Student: The target is the AbiEi antitoxin C-terminal domain-containing protein from Brevibacterium: MDDVLRIGEPLTYTELMDLALDGLVFRLTDSCWVPVGTRVDAELRARALGRPAARGLVLSHHSAHWVWWGVGTGPTTREYTTRSRRRARRADDPWITYERWVQGGDLARVAGIEVTAPARTLYDLVLLAWEDSGDEEQAAARLRRPAAQVPAAERAEFLDYLDDQYRRPHVRALRRVAAQVFGPDGAGGA

The starting minibinder has 63 residues: MSDDEDERERREIIKRILRLIIRNGGDDDIEEIIELLKILKEKGFSDVAELLRIIVLDRRKRR

In silico complex, binder last:
């Protein structure tokens, strides 16, 4: 059962925009709206992103972050994790795929959709920030806004999760970046 | 002309249902939503009526 208003199901984009201009709905993603006053939680955000078009895709990275802690509209481009090298190399897809190994404890199910669990989501974001920059200060800078949205208890759980990761590339640098950004004084609370 | 009138009525009924959903009133509001959903179906707009019915039911169940 789906409580979101999607383009063409059956309302057109123009109709949805007209309803929004009248203050009756607000936009949750590029393709869906909800009535004003709707309680937005992880379940609704996962439903708004919807089931992946291909099997074996897990919402991850910035998409999972938005599911767990998002404020405002959802990501323009879906991000997924897969164990399949073939899927990770598809250039035509309107989504981004990351080939990563994941354990059972790294996965959660929200509204029937697989999503990386909170701690794994933050791990993925720290690794992505590190890979994109190769510099602790630049990685930390990229993470400050996403980290500010994460409540203290979940930041602590992430730091514990990260301490249990060994034999991972760059794990010492990742721990230093994570401690700086997700530590007690690093991120604003929610 | 009658197509334009039907589309205008459709739009106005949808907006009225949404205003009632947002107000989240009591049984009188629910009764009015039900009547408006019936009007949408009678005018041939069963797809949007079903969508709005699902939204109303979901809203009531979510506490």
């Amino acid at each position: 059962m789906d409580d979101v208003l999607r383009i063409g199901e059956p309302l057109t984009y123009t109709e949805l925009m007209d309803l929004a201009l009248d203050g009756l709905v607000f936009r949750l993603t590029d393709s869906c709206w909800v009535p004003v006053g709707t309680r937005v939680d992880a379940e609704l955000r996962a439903r708004a992103l919807g089931r992946p078009a291909a099997r074996g895709l897990v919402l991850s990275h910035h998409s999972a972050h938005w599911v767990w802690w998002g404020v405002g509209t959802g990501p323009t481009t879906r991000e997924y994790t897969t164990r399949s090298r073939r899927r990770a190399r598809r250039a035509d897809d309107p989504w981004i795929t990351y080939e990563r190994w994941v354990q059972g404890g790294d996965l959660a199910r929200v509204a029937g959709i697989e999503v990386t669990a909170p701690a794994r989501t933050l791990y993925d974001l720290v690794l992505l920030a590190w890979e994109d920059s190769g510099d602790e200060e630049q990685a930390a800078a990229r993470l400050r806004r996403p980290a500010a949205q994460v409540p203290a208890a979940e930041r602590a759980e992430f730091l514990d999760y990260l301490d249990d990761q060994y034999r991972r590339p760059h794990v010492r640098a990742l721990r230093r970046v994570a401690a700086q950004v997700f530590g007690p004084d690093g991120a604003g609370g929610a | 002309m009658s197509d334009d009138e039907d589309e205008r009525e459709r739009r106005e009924i949808i907006k009225r249902i949404l205003r009632l959903i947002i107000r989240n009133g009591g049984d009188d509001d629910i009764e009015e939503i039900i009547e408006l959903l019936k009007i949408l179906k009678e005018k041939g707009f069963s797809d949007v009526a079903e969508l709005l019915r699902i939204i109303v039911l979901d809203r009531r169940k979510r506490r």

How does it sit on the target?

Tutor: Every structure and outcome here is computed rather than measured. On binder helix 1, I14, K15, L18 and I22 cover a patch formed by target L19, L24, V25, P35 and V36, while R10 and K15 form salt bridges with target E15 and D22. Binder helix 3 lies along the target's N-terminal loop, from M1 to P10.

Student: What happens with I22T+D47F?

Tutor: The calculation strongly disfavors it. In the parent, binder I22 rests against target L24 and V36, and binder D47 against target P10. The variant cannot be placed reliably. Threonine may weaken a hydrophobic contact, or phenylalanine may crowd the proline, but their effects cannot be separated.

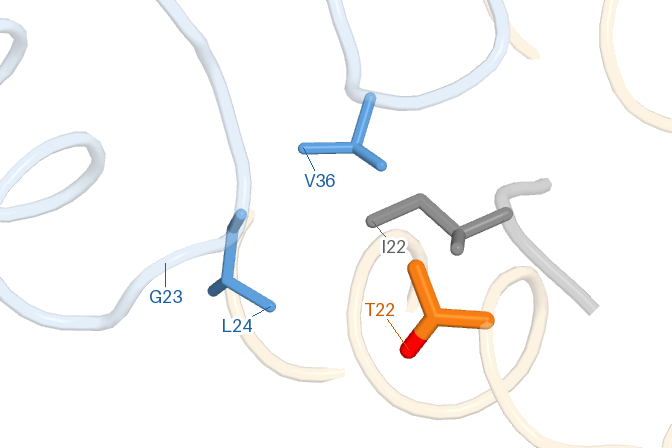
Binder swap I22T beside target G23, L24 and V36, with the old side chain gray, the new one orange and target residues blue. Dashes in these pictures mark polar contacts in a single prediction; the text follows the consensus of the predictions, so the two can differ.

Student: And R10W+I54R?

Tutor: This variant is predicted to bind much more weakly. Tryptophan trades the salt bridge with target E15 for packing against target L11, and binder I14 loses target L19. Arginine still touches target M1, as isoleucine does. The new aromatic contact seems not to repay the losses.

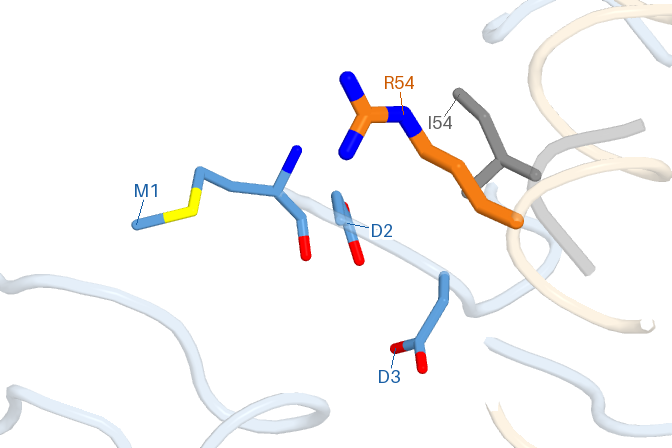
Binder swap I54R beside target M1, D2 and D3.

Student: How does L51H+R59T fare?

Tutor: It is disfavored. Binder L51 lies against target L5 and P10, whereas histidine hydrogen-bonds to the backbone of target D2, V4 and E9. Binder R59 only grazes the target, and threonine makes no lasting contact. Perhaps the hydrogen bonds, which must compete with water, are worth less than leucine's packing.

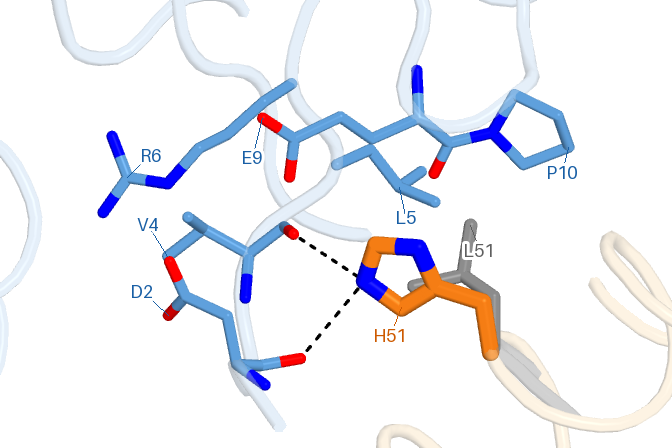
Binder swap L51H among target D2, V4, L5, E9 and P10.

Student: What about R10Q+K15R?

Tutor: Predicted binding is far weaker. Binder R15 keeps lysine's contacts with target L19, L24 and D22, but neutral Q10 loses the salt bridge to target E15. That loss is a plausible cause, even though binder E7 also escapes the like charge of E15. The larger arginine could contribute too.

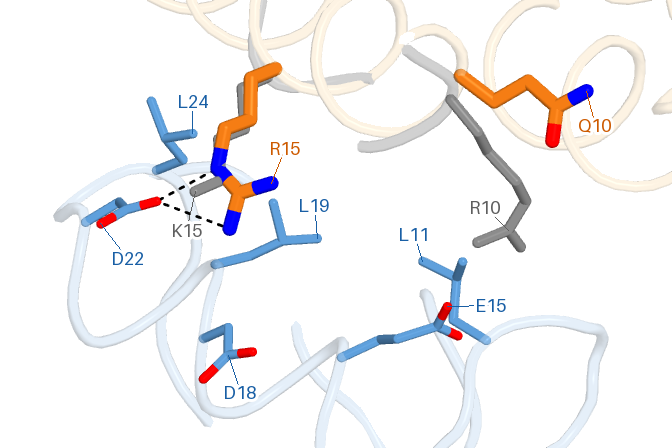
Binder swaps K15R and R10Q with target E15, L19, D22 and L24.

Student: What does D47A+D58R do?

Tutor: It is predicted to bind more tightly and becomes the parent. Binder D58 sits near another acid, target D3, and arginine turns that repulsion into a salt bridge, although it approaches positive target R47. Alanine keeps the contact with target P10 without putting a charge against the ring. Either swap could supply the gain, which comes despite binder R62 losing its hydrogen bond to the backbone of target R39.

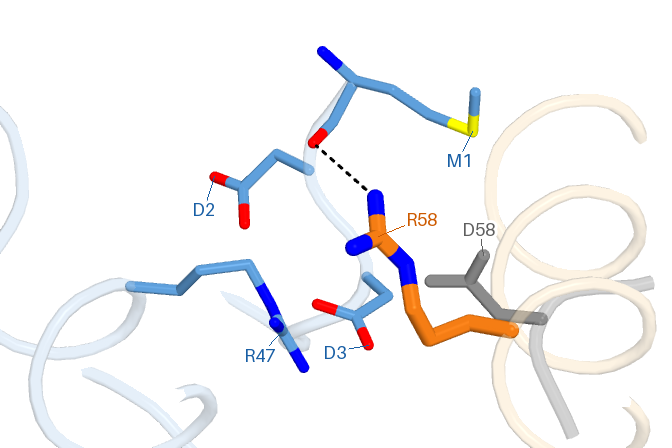
Binder swap D58R with target D3 and R47.

Student: On that parent, what comes of R19K+I22R?

Tutor: The calculation disfavors it. Binder K19 settles against target L24, which R19 only brushes. Binder R22 keeps target V36 and hydrogen-bonds to the backbone of target G23, but gives up isoleucine's contact with L24. A charged group may suit this greasy patch less well.

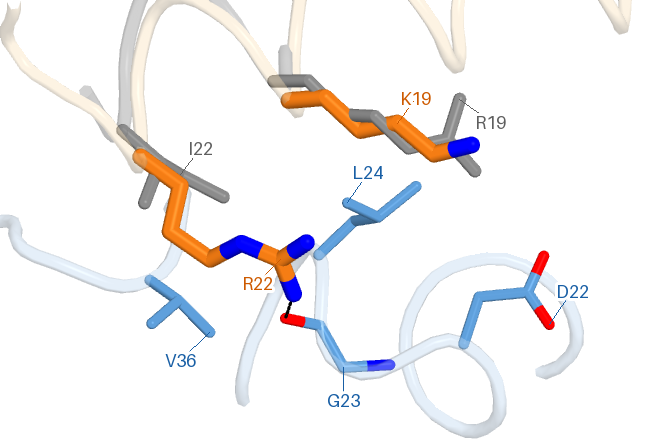
Binder swaps I22R and R19K near target G23, L24 and V36.

Student: And I22V+L51Q?

Tutor: That pair is heavily disfavored, with no dependable bound arrangement. Valine shortens the side chain reaching target L24 and V36, while glutamine puts an amide where leucine meets target L5. Hydrophobic packing may suffer on both helices at once.

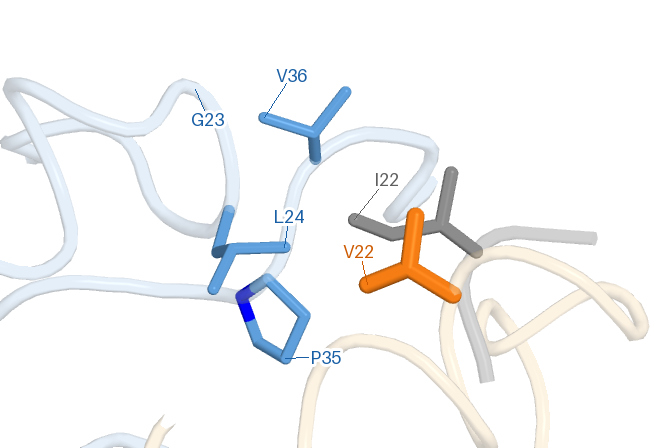
Binder swap I22V near target L24, P35 and V36.

Student: What is the outcome for R11F+R58L?

Tutor: Much weaker binding is predicted, and the binder's placement is uncertain. In the parent, binder R11 skims target D18 and R58 pairs with target D3. Both swaps remove a positive charge near an acid, which could explain the drop.

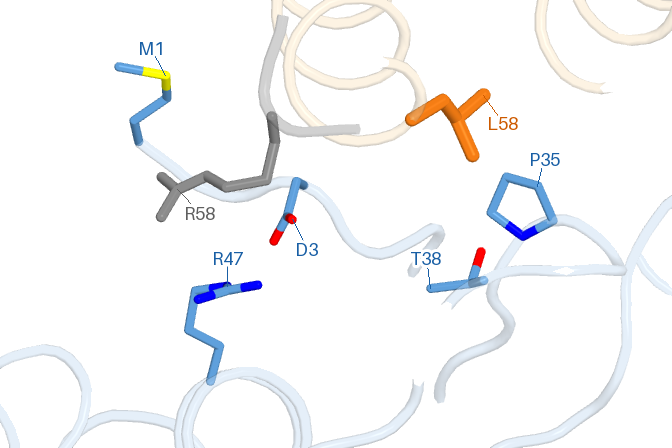
Binder swap R58L, overlaid on the parent's pose, near target D3 and R47.

Student: How about I13L+L51N?

Tutor: It is strongly disfavored, and no convincing complex emerges. Binder I13 has no regular partner on the target, so suspicion falls on the short, polar asparagine replacing leucine against target L5. An effect of I13L on the binder's own fold remains possible.

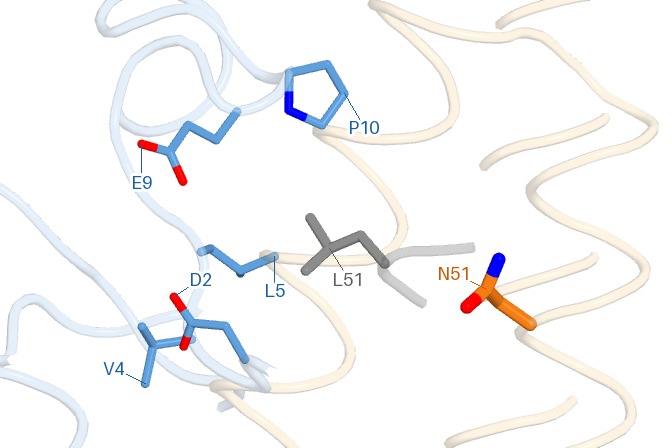
Binder swap L51N, overlaid on the parent's pose, near target L5 and P10.

Student: Where does R10Y+I54N land?

Tutor: It is predicted to bind more weakly. Tyrosine gives up the salt bridge and only grazes target L11 and E15. Asparagine keeps target M1, loses target D3 and hydrogen-bonds to the backbone of target D2. Elsewhere, binder L18 gains target V25 and binder R62 regains its backbone hydrogen bond, so added contacts need not mean a better prediction.

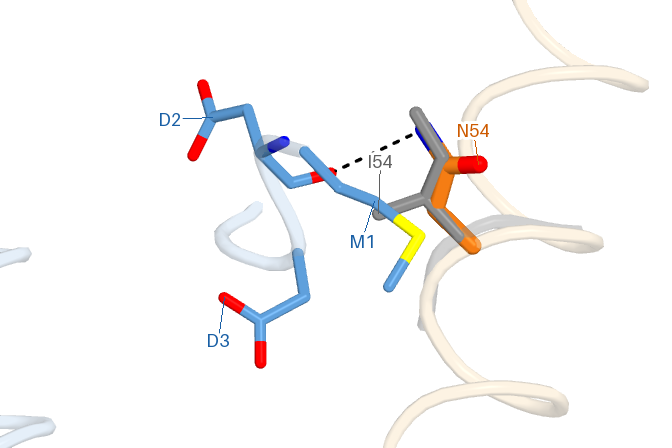
Binder swap I54N beside target M1, D2 and D3.

Student: What happens with I14L+L18Y?

Tutor: The calculation disfavors it by a wide margin and finds no trustworthy placement. In the parent, both residues touch target L19, and binder L18 also meets target L24 and P35. Tyrosine may be too large or polar for that patch, though the altered branching at binder position 14 could matter too.

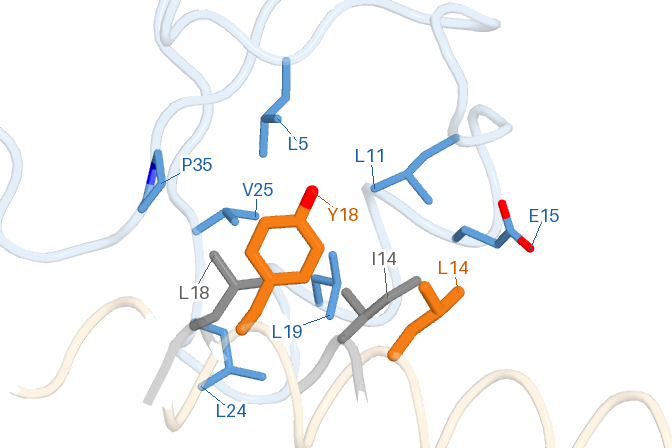
Binder swaps L18Y and I14L with target L19, L24, V25 and P35.

Student: And A47I+I55L?

Tutor: Predicted binding is much weaker. Binder I47 still touches target P10, but L55 meets target P35 in place of isoleucine's partners, target D3 and L5. Binder R62 also loses its salt bridge with target D41. Both swaps stay hydrophobic, which suggests that shape matters along this loop.

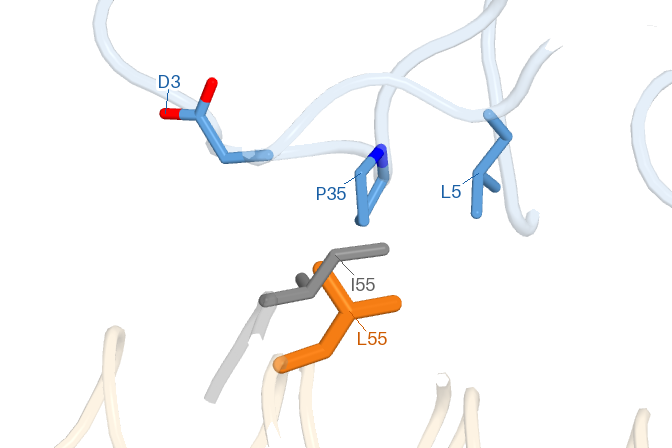
Binder swap I55L with target D3, L5 and P35.

Student: How does I54V+R62Q fare?

Tutor: It is favored by the calculation and carried forward as the parent. The smaller valine retains isoleucine's contacts with target M1 and D3. Glutamine makes no persistent contact, giving up the salt bridge with target D41 but also the closeness to positive target R39 and R47. Relief of that repulsion may outweigh the lost bridge, although neither swap appears alone.

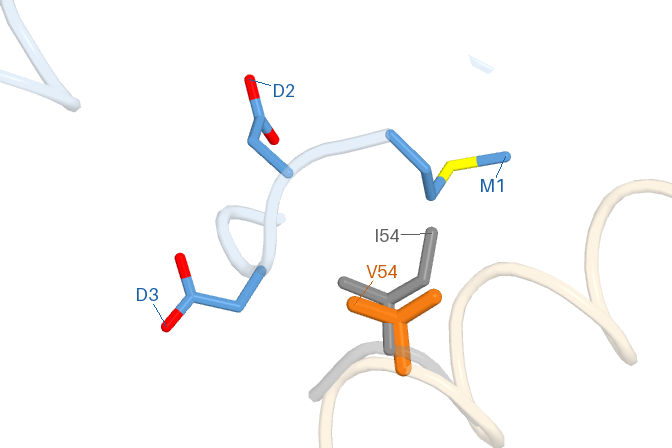
Binder swap I54V beside target M1, D2 and D3.

Student: What about L51K+R59F?

Tutor: This variant is sharply disfavored and has no reliable pose. Lysine brings a charge to the contact with target L5, where burying it would probably be costly. Phenylalanine replaces an arginine that lightly touches target P35 through T38, and its share is unclear.

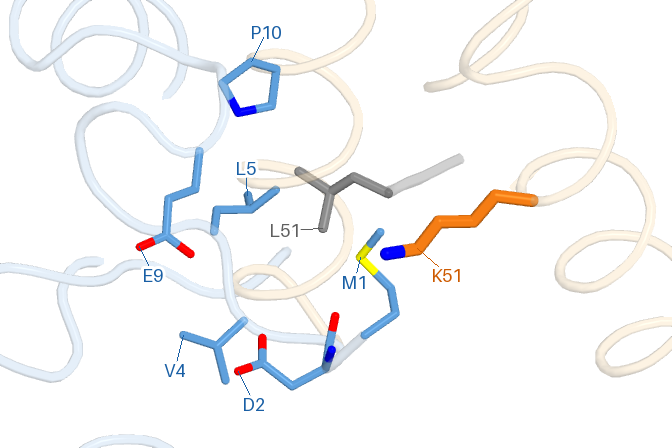
Binder swap L51K, overlaid on the parent's pose, near target L5, E9 and P10.

Student: What does K15A+V48I do?

Tutor: It is predicted to bind far more weakly, and it sits differently. Binder K15 bridges to target D18 and D22 while lying against target L19 and L24. Alanine ends up at target P10 and L11, the former partners of binder V48, and I48 loses regular contact. Lysine's combination of charged tip and nonpolar stem may help set the orientation.

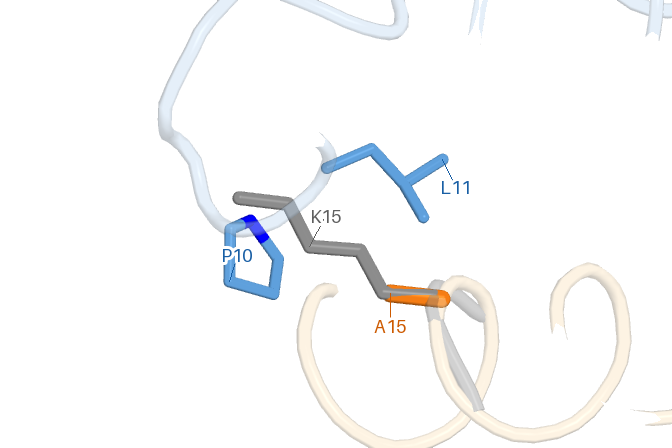
Binder swap K15A near target P10 and L11, with the parent overlaid on the new pose.

Student: And V48N+V54E?

Tutor: The calculation strongly disfavors it. Asparagine keeps target P10 but loses L11, and glutamate keeps target M1 but loses D3. Binder L51 picks up target P10 and L11, apparently without compensating. An amide may fit that nonpolar spot poorly, and the acidic target loop may repel glutamate.

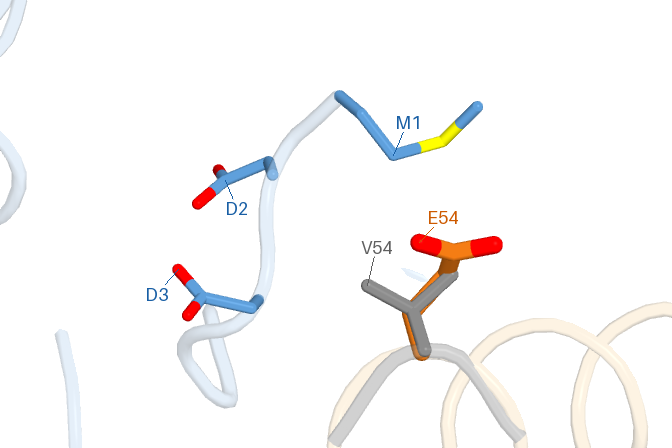
Binder swap V54E beside target M1, D2 and D3.

Student: Which design comes out best overall?

Tutor: The one carrying D47A+I54V+D58R+R62Q, which has a confidently modelled interface and is predicted to bind more tightly than the start: MSDDEDERERREIIKRILRLIIRNGGDDDIEEIIELLKILKEKGFSAVAELLRVIVLRRRKQR

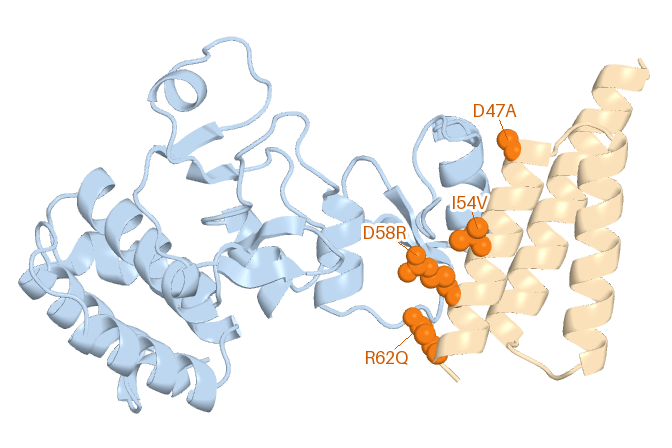
The whole final complex, with the target pale blue, the binder pale orange and side chains that differ from the start as orange spheres.

Student: So what does this target want from a binder?

Tutor: The predictions favor a closely fitted hydrophobic center with complementary charges around it, though paired swaps make each position's role an inference. On binder helix 1, that means aliphatic I14, L18 and I22 over target L19, L24, P35 and V36, with positive R10 and K15 facing target E15, D18 and D22.

On binder helix 3, they favor small A47 and V48 at target P10, L51 and I55 at target L5, and V54 at target M1. They also favor positive R58 near target D3, although the final model shows packing there without the salt bridge, and neutral Q62 in place of an arginine near the target's own.

They disfavor variants that put polar or charged side chains at binder positions 22, 48, 51 or 54, add bulk at 18 or 47, or remove the positive charge at 10, 15 or 58. Even exchanging isoleucine for leucine deserves caution here.